Side-chain recognition at the surface of an N-acetyltransferase

A site that mixes aromatic rings, charged side chains and exposed backbone poses an awkward problem: a binder must cover the nonpolar surface while compensating polar groups for the water they lose. Here the site belongs to an N-acetyltransferase from Gammaproteobacteria, and its partner is a helical minibinder of 63 residues. All structures and binding outcomes are predictions, with no measured affinities behind them.

Target sequence: MHAIKLTSTHCIIRPFQLKDLECFAEYRGQESVARYQSWSNYSYQDAVKLFEAMDYSTFGSIGQWYQLAIVAKKGDSLLGDLAIHFVDEQQLEIGFTVAPQFQGQGIASEAVSALLAYVFTHLKIHRVTATTDVNNVASYKLLEKLKFRREAHFIQNIFFKGKWGDEYQYALLRSESVSRK

Starting binder sequence: MREQFEALLRKTRSLNITAEMERTLDRIEAEFDEREARGEDLEPVMEEAESALRTARRDLQGV

Folding the sequences together gives this model.
Amino acid sequence: MHAIKLTSTHCIIRPFQLKDLECFAEYRGQESVARYQSWSNYSYQDAVKLFEAMDYSTFGSIGQWYQLAIVAKKGDSLLGDLAIHFVDEQQLEIGFTVAPQFQGQGIASEAVSALLAYVFTHLKIHRVTATTDVNNVASYKLLEKLKFRREAHFIQNIFFKGKWGDEYQYALLRSESVSRK
Amino acid sequence: MREQFEALLRKTRSLNITAEMERTLDRIEAEFDEREARGEDLEPVMEEAESALRTARRDLQGV
């Protein structure tokens, strides 16, 4: 539980703990979240399997995915999660979800901003990407608000829940983030 | 064709997939084996395997 801890105004971003998994599985199973994922149901055992696959002592390892918890500063309740994939020495992929009951409060924006500051300034990452369903308006509007540039519209690149769909890919460079002030 | 198929399934399983996706891959694998044994067209099963991989990557991204 020692690899990473980020603090923002209202949130802490940290490794998942066993105590988070019940809430995590609950919000992943809600329709508005599951709509953009492959599952129709998400079980506590699915959350345990994902958690047991995480080795936070290796955080930063090329080719690895890590799930991080977004928790409230007060009370340590789980608000959402971040996904981070170390694609190579200079590039990351990220994803994010905020539990439906906590959406619309700026949590995702705050948490993603804190992660970006960390990876660009401390890890010296060159470029961060995120890919989202074109129908996931809330997600790609958030990326645009955070100054990500839409670099691709993938037309019918994913067969998803019985039909072909489109994705957008967004990117942000360290030079675009660090110097934006 | 079998080598390519097995590589797709191995890659997909390495992405920390749900039990639901594991069952989907098991079905796809069984269908591949059946079609191969009967000399049937394998392309539809290859397409399913490729789609499963893309879907599993989406699940990790959370967006």
């Amino acid at each position: 539980m020692h690899a990473i801890k980020l603090t923002s105004t209202h949130c802490i971003i940290r490794p998942f703990q066993l105590k988070d998994l019940e809430c995590f599985a609950e919000y992943r199973g809600q329709e508005s979240v599951a709509r953009y994922q492959s599952w129709s149901n998400y079980s506590y055992q699915d959350a345990v399997k994902l958690f047991e696959a995480m080795d936070y002592s290796t955080f930063g390892s090329i080719g690895q995915w890590y799930q991080l918890a977004i928790v409230a500063k007060k009370g340590d309740s789980l608000l959402g999660d971040l996904a981070i994939h170390f694609v190579d020495e200079q590039q990351l992929e990220i994803g994010f979800t905020v539990a439906p009951q906590f959406q619309g409060q700026g949590i995702a924006s705050e948490a993603v901003s804190a992660l970006l500051a960390y990876v660009f300034t401390h890890l010296k990452i060159h470029r961060v990407t995120a890919t989202t369903d074109v129908n996931n308006v809330a997600s790609y509007k958030l990326l645009e608000k955070l100054k990500f540039r839409r670099e691709a519209h993938f037309i019918q690149n994913i067969f998803f829940k019985g039909k072909w769909g489109d994705e957008y890919q967004y990117a942000l460079l360290r030079s675009e983030s660090v110097s934006r002030k | 064709m079998r080598e390519q198929f097995e590589a797709l399934l191995r890659k997909t399983r390495s992405l920390n997939i749900t039990a639901e996706m594991e069952r989907t891959l098991d079905r796809i694998e069984a269908e591949f084996d059946e079609r191969e044994a009967r000399g049937e067209d394998l392309e539809p099963v290859m397409e399913e395997a490729e789609s499963a991989l893309r879907t599993a990557r989406r699940d990790l991204q959370g967006v």

Binder residues 16 to 22, running from a loop into helix 2, meet the target between Ser40 and Leu50. Helix 3 and the tail, from residue 51 to 63, lie against the target's strands and its loop around Ser38. Each design is made from, and compared with, the best one so far, called the template.

The first design combines E20Y and G62A, and predicted binding is reduced. In the template, binder Glu20 hydrogen-bonds to target Ser40, and the backbone of binder Gly62 to target Thr97. The variant cannot be placed reliably, so neither replacement can be singled out.

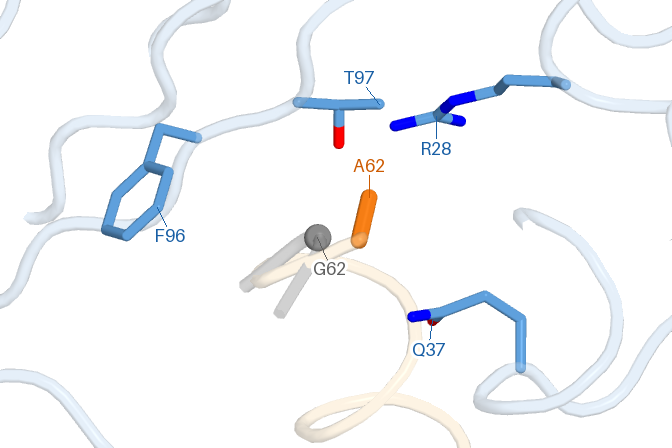
G62A near target Arg28, Gln37, Phe96 and Thr97, with the old residue gray, the new orange and the target blue. In every panel, a dashed line is a polar contact in that particular model; only those that persist from model to model count as bonds in the text.

With D59Q, predicted binding is essentially unchanged. Asp59 in binder helix 3 hydrogen-bonds to the side chain and backbone of target Ser38, whereas glutamine keeps only the contact with neighboring Trp39. Those bonds may be worth little more than bonds to water.

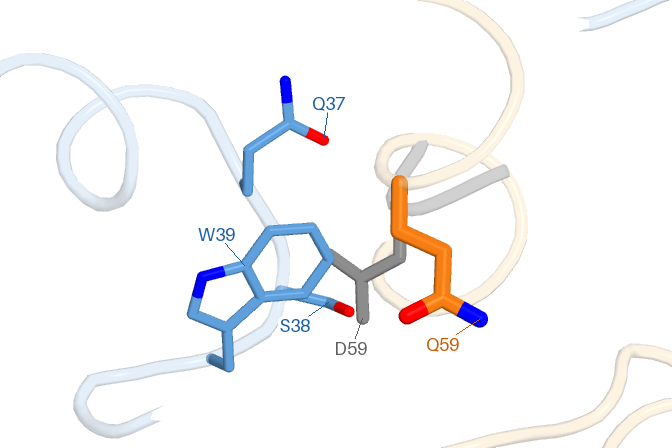
D59Q beside target Gln37, Ser38 and Trp39.

The loop replacements L15Y and I17M also leave predicted binding about level. The tyrosine reaches target Trp65 and His85 and hydrogen-bonds to Glu93, but binder Gln61 loses its contacts with Trp65 and Glu93. The methionine lacks isoleucine's backbone bond to target Lys49. Gains and losses plausibly cancel.

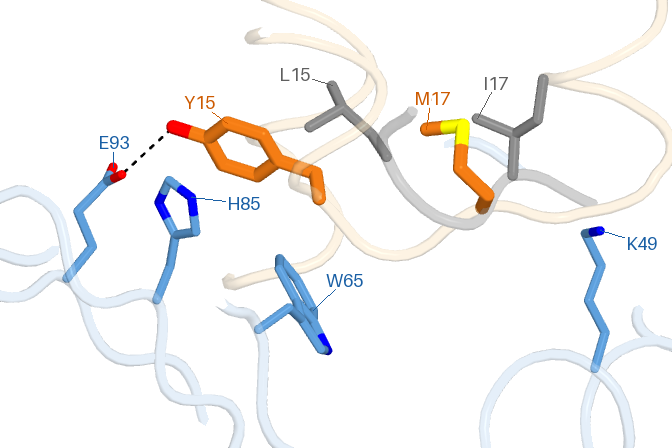
L15Y and I17M with target Lys49, Trp65, His85 and Glu93.

Pairing L15D with S51D is expected to hurt. Binder Leu15 originally grazes target Trp65, while Ser51 in helix 3 bonds to the backbone of target Phe159. Carboxylates may be costly to desolvate beside these rings, but no dependable model of the complex emerges to confirm this.

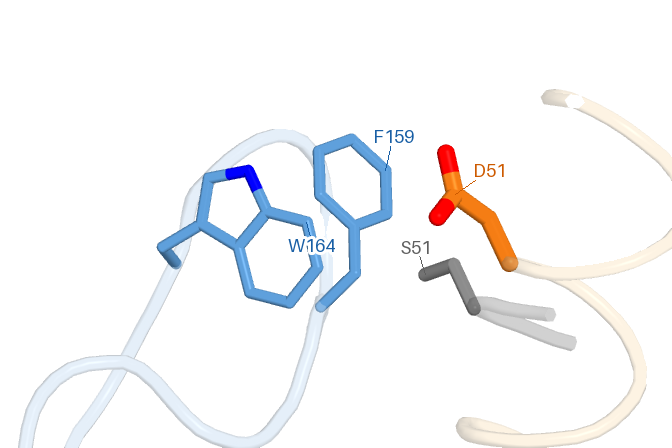
S51D beside target Phe159 and Trp164.

T18S with T55I makes little difference to predicted binding. The smaller serine only brushes target Tyr42 and Asp46, against which threonine rests. In helix 3, isoleucine adds target Ile158 to existing contacts with Ser38 and Phe160, perhaps offsetting the looser loop.

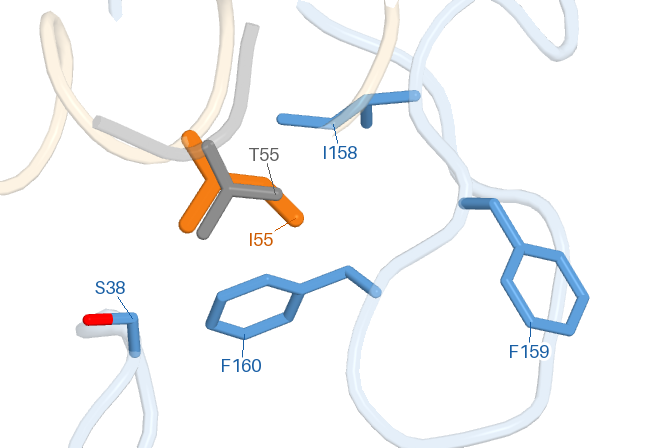
T55I among target Ser38, Ile158, Phe159 and Phe160.

For I17D with D59W, predicted binding is reduced. The template uses these positions to hydrogen-bond to target Lys49 and Ser38, respectively. Either the new loop charge or the bulky indole could interfere, but the variant's placement is too uncertain to tell.

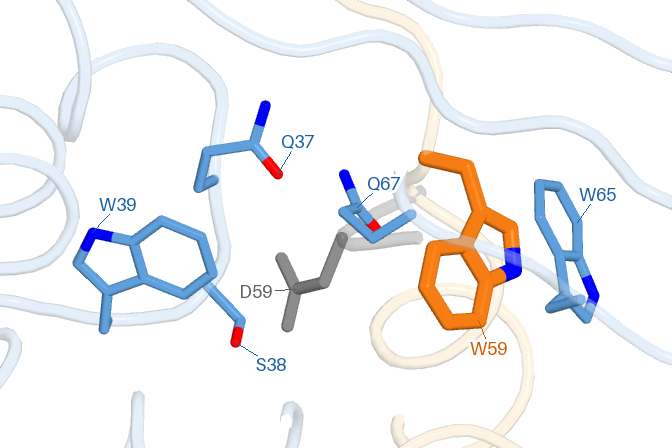
D59W laid onto the template's pose, with target Gln37, Ser38, Trp39, Trp65 and Gln67.

D59K and Q61T together are expected to hurt. The binder shifts, and the lysine meets target Trp65 instead of Ser38. Threonine exchanges glutamine's hydrogen bonds to target Glu93 and Phe96 for bonds to Thr132 and Asn136. The new contacts apparently do not repay the rearrangement.

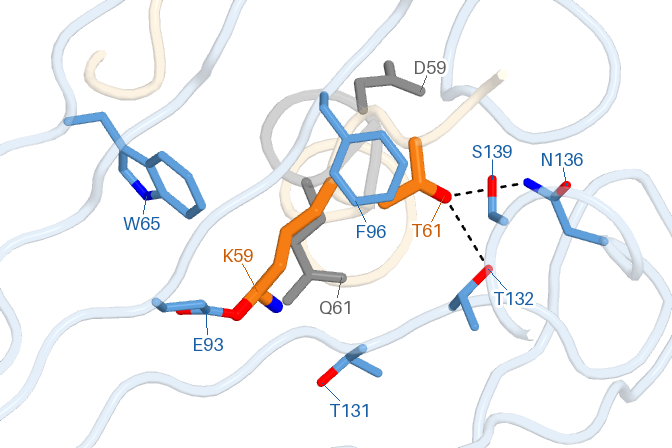
Q61T and D59K, with the old binder laid onto the new pose, near target Trp65, Glu93, Phe96, Thr132 and Asn136.

The single replacement R58E reduces predicted binding. Arg58 in binder helix 3 forms salt bridges with target Asp133 and Glu167, bonds to the backbone of Tyr36 and lies against Ile158 and Phe160. Glutamate yields no trustworthy pose, and repulsion by the two target carboxylates is a likely cause.

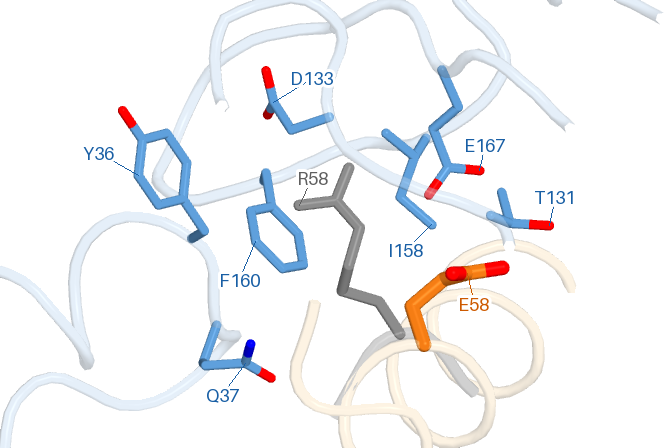
R58E among target Tyr36, Asp133, Ile158, Phe160 and Glu167.

With N16P, predicted binding is improved. Asparagine in the binder loop touches target Leu50, while proline also reaches Ala53. Its nonpolar ring probably suits this patch and may stiffen the loop. The gain comes despite lost salt bridges from binder Arg57 and Arg58 to target Glu93 and Asp133. This design becomes the template.

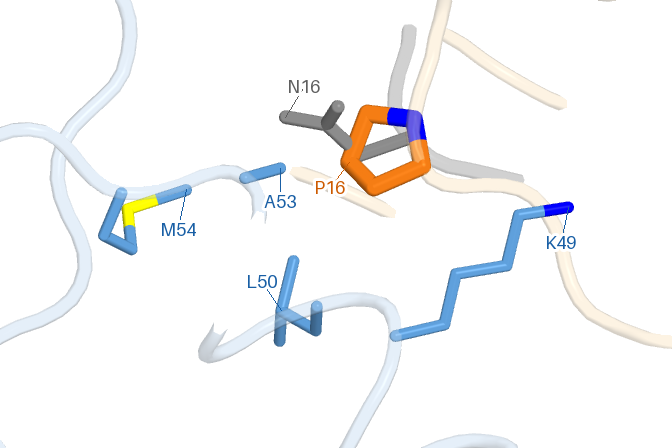
N16P against target Lys49, Leu50, Ala53 and Met54.

Combining D59E and L60S sharply reduces predicted binding. Glutamate preserves aspartate's contacts with target Ser38 and Trp39, but serine gives up leucine's packing against Trp65, and binder Gln61 loses its bond to target Glu93. Uncovering the indole is a plausible cause, although neither replacement is tested alone.

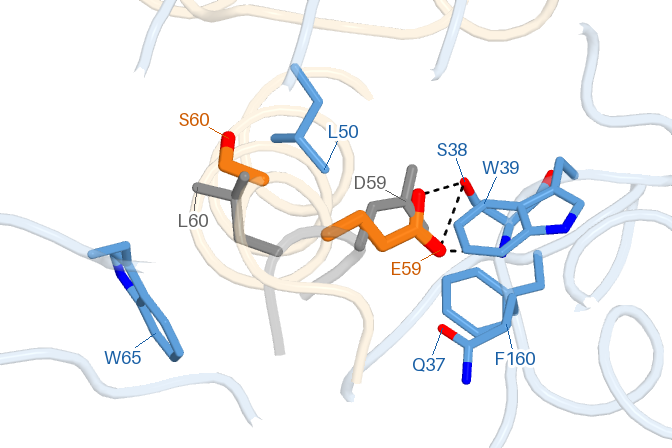
D59E and L60S with target Ser38, Trp39, Leu50 and Trp65.

After E20F, predicted binding is much the same. Phenylalanine forfeits glutamate's contact with target Trp39 and its bond to the Ser40 backbone, and merely skims Ser38. Binder Thr18 picks up contact with Trp39, which may help explain the tolerance.

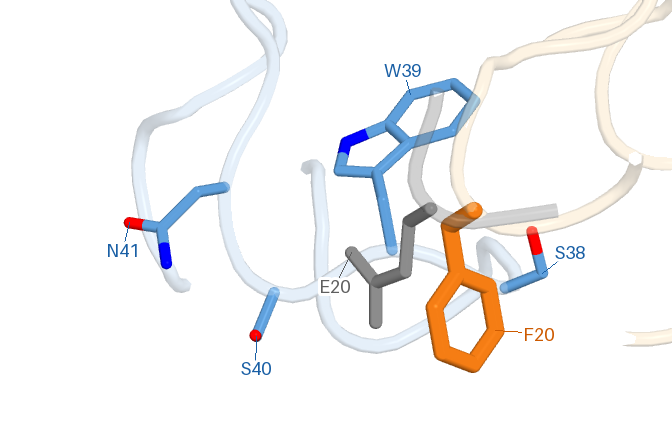
E20F near target Ser38, Trp39, Ser40 and Asn41.

R57A together with V63M is expected to help greatly. At binder position 57, both arginine and alanine scarcely reach target Trp65. At the terminus, methionine retains valine's contacts with target Gly95 and Phe96 and extends to Thr132 and Leu143, while its backbone bonds to Thr132, Asp133 and Asn136. The longer, flexible side chain may seat the tail better, though its contribution is not isolated. Both replacements enter the template.

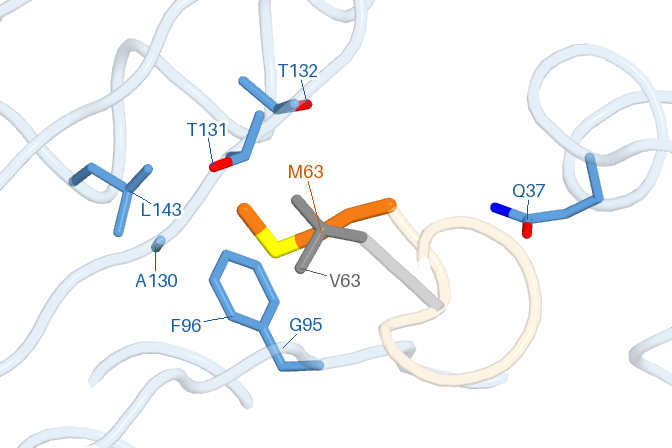
V63M among target Gly95, Phe96, Thr132 and Leu143.

In the design carrying R54M and R58Y, predicted binding is greatly reduced. Both new helix 3 side chains still touch target Ile158, but the template's salt bridges to Asp133 and Glu167 vanish, as does the bond to the Tyr36 backbone. Packing alone seems a poor substitute for positive charge at this acidic patch.

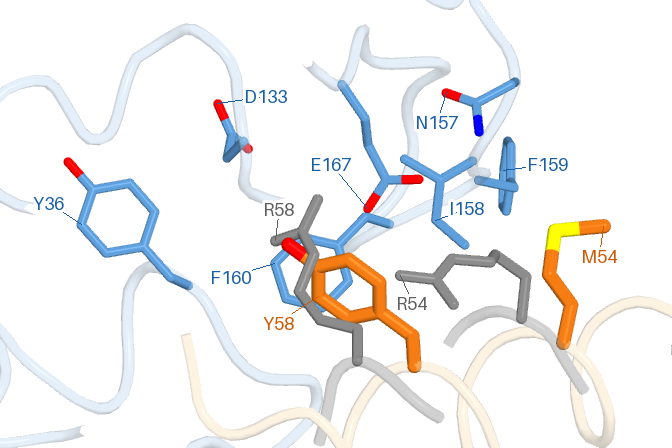
R58Y and R54M with target Tyr36, Asp133, Ile158, Phe160 and Glu167.

A57F with Q61T leaves predicted binding roughly unchanged. Phenylalanine makes fuller contact with target Trp65 than alanine does. Threonine loses the hydrogen bond to target Glu93 but, unlike in the earlier Q61T design, keeps the backbone pairing with Phe96. Added packing may balance the missing bond, and neither replacement is retained.

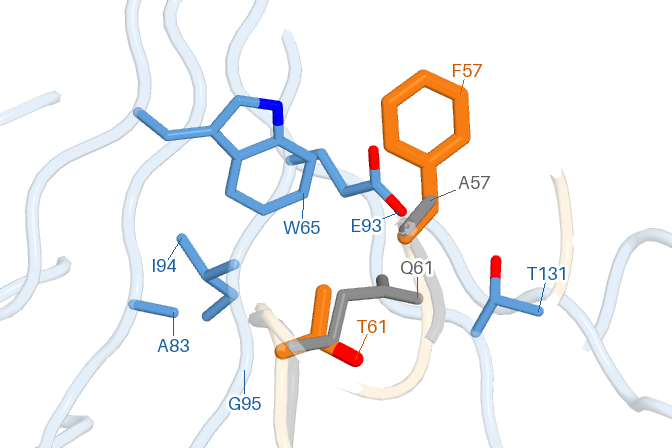
Q61T and A57F near target Trp65, Glu93, Gly95 and Thr131.

P16S and M63V are expected to hurt considerably. Serine loses proline's contact with target Ala53. Valine touches only target Phe96, without methionine's wider packing or backbone bonds. This agrees with the earlier gains at both positions, but does not apportion the loss.

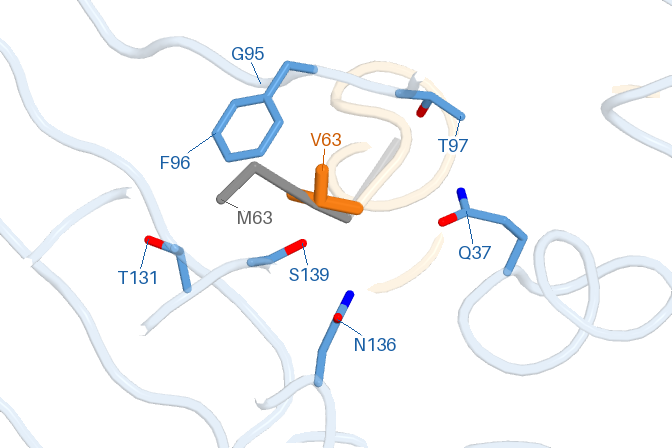
M63V near target Gly95, Phe96, Thr131 and Asn136.

On its own, Q61H reduces predicted binding. Histidine still touches target Trp65 and bonds to Glu93, but the backbone pairing with Phe96 disappears, along with the salt bridge from binder Arg54 to target Glu167. The rigid ring may disturb how the end of helix 3 sits.

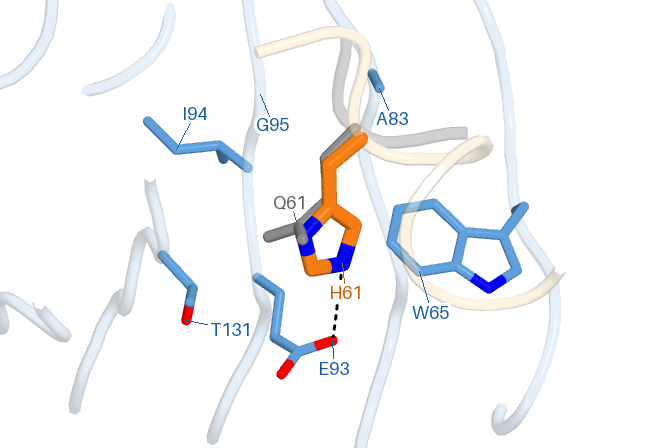
Q61H beside target Trp65, Glu93, Gly95 and Thr131.

When E48L accompanies Q61R, predicted binding is improved. Leucine in helix 3 rests on target Phe159, where glutamate has no lasting contact. Arginine keeps the pairing with target Phe96, forms salt bridges with Glu93 and Glu167, and bonds to the Thr131 backbone, while binder Arg54 releases Glu167. Both ring coverage and charge pairing could contribute, and both replacements join the template.

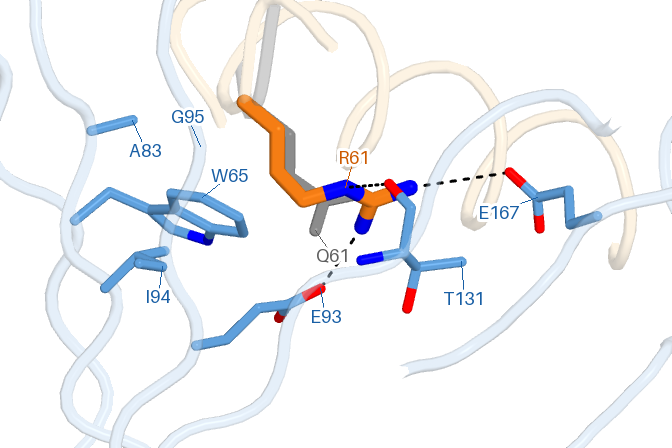
Q61R among target Trp65, Glu93, Gly95, Thr131 and Glu167.

P16K combined with A57E is expected to hurt. Lysine retains proline's contacts with target Leu50 and Ala53, and glutamate, like alanine, touches Trp65, so the local contacts do not explain the result. A more flexible loop or an extra carboxylate at an acidic site could be responsible.

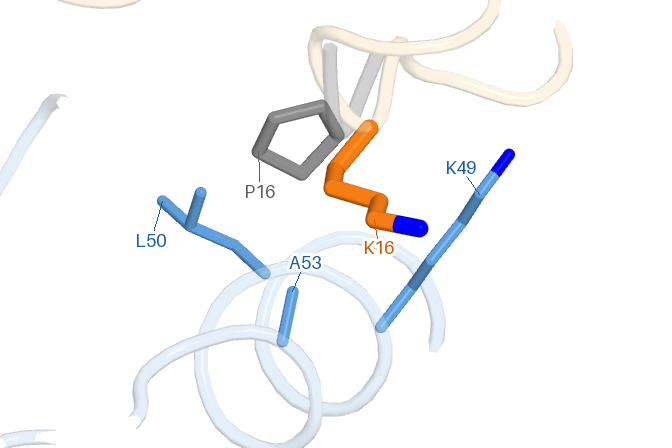
P16K against target Lys49, Leu50 and Ala53.

The best design overall carries N16P, E48L, R57A, Q61R and V63M. Its predicted binding is greatly improved over the start, and its interface is modelled with confidence.

Final binder sequence: MREQFEALLRKTRSLPITAEMERTLDRIEAEFDEREARGEDLEPVMELAESALRTAARDLRGM

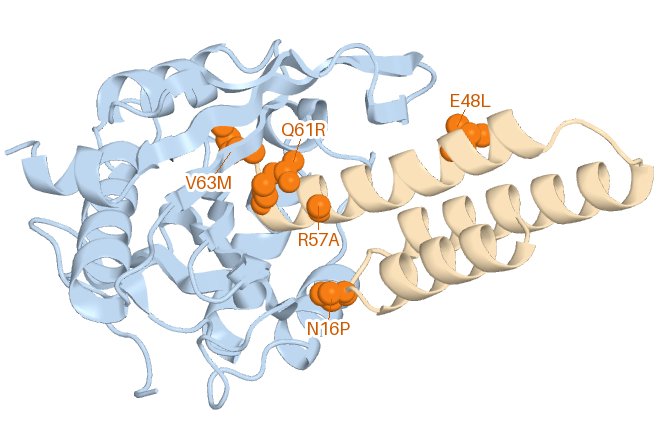
The final complex, with the target pale blue, the binder pale orange and side chains that differ from the start as orange spheres.

The predictions favor a binder that answers the target's Glu93, Asp133 and Glu167 with arginines at positions 58 and 61, while preserving the backbone bond from position 61 to target Phe96. Around these charges they favor nonpolar side chains: binder Pro16 on target Leu50 and Ala53, binder Leu48 on Phe159, binder Leu60 on Trp65, and methionine at position 63. Single replacements support Pro16 and Arg58. The other preferences rest on paired changes, and Met63 retains only its contact with target Phe96 in the final model.

Binder position 20 tolerates phenylalanine and position 59 glutamine, despite the hydrogen bonds lost, and position 57 needs no more than alanine. The predictions disfavor reversing the charge at 58, removing the arginines at 54 and 58 together, and placing histidine at 61. Less directly, they argue against a small polar residue at 60 and against new carboxylates beside the target's aromatic rings.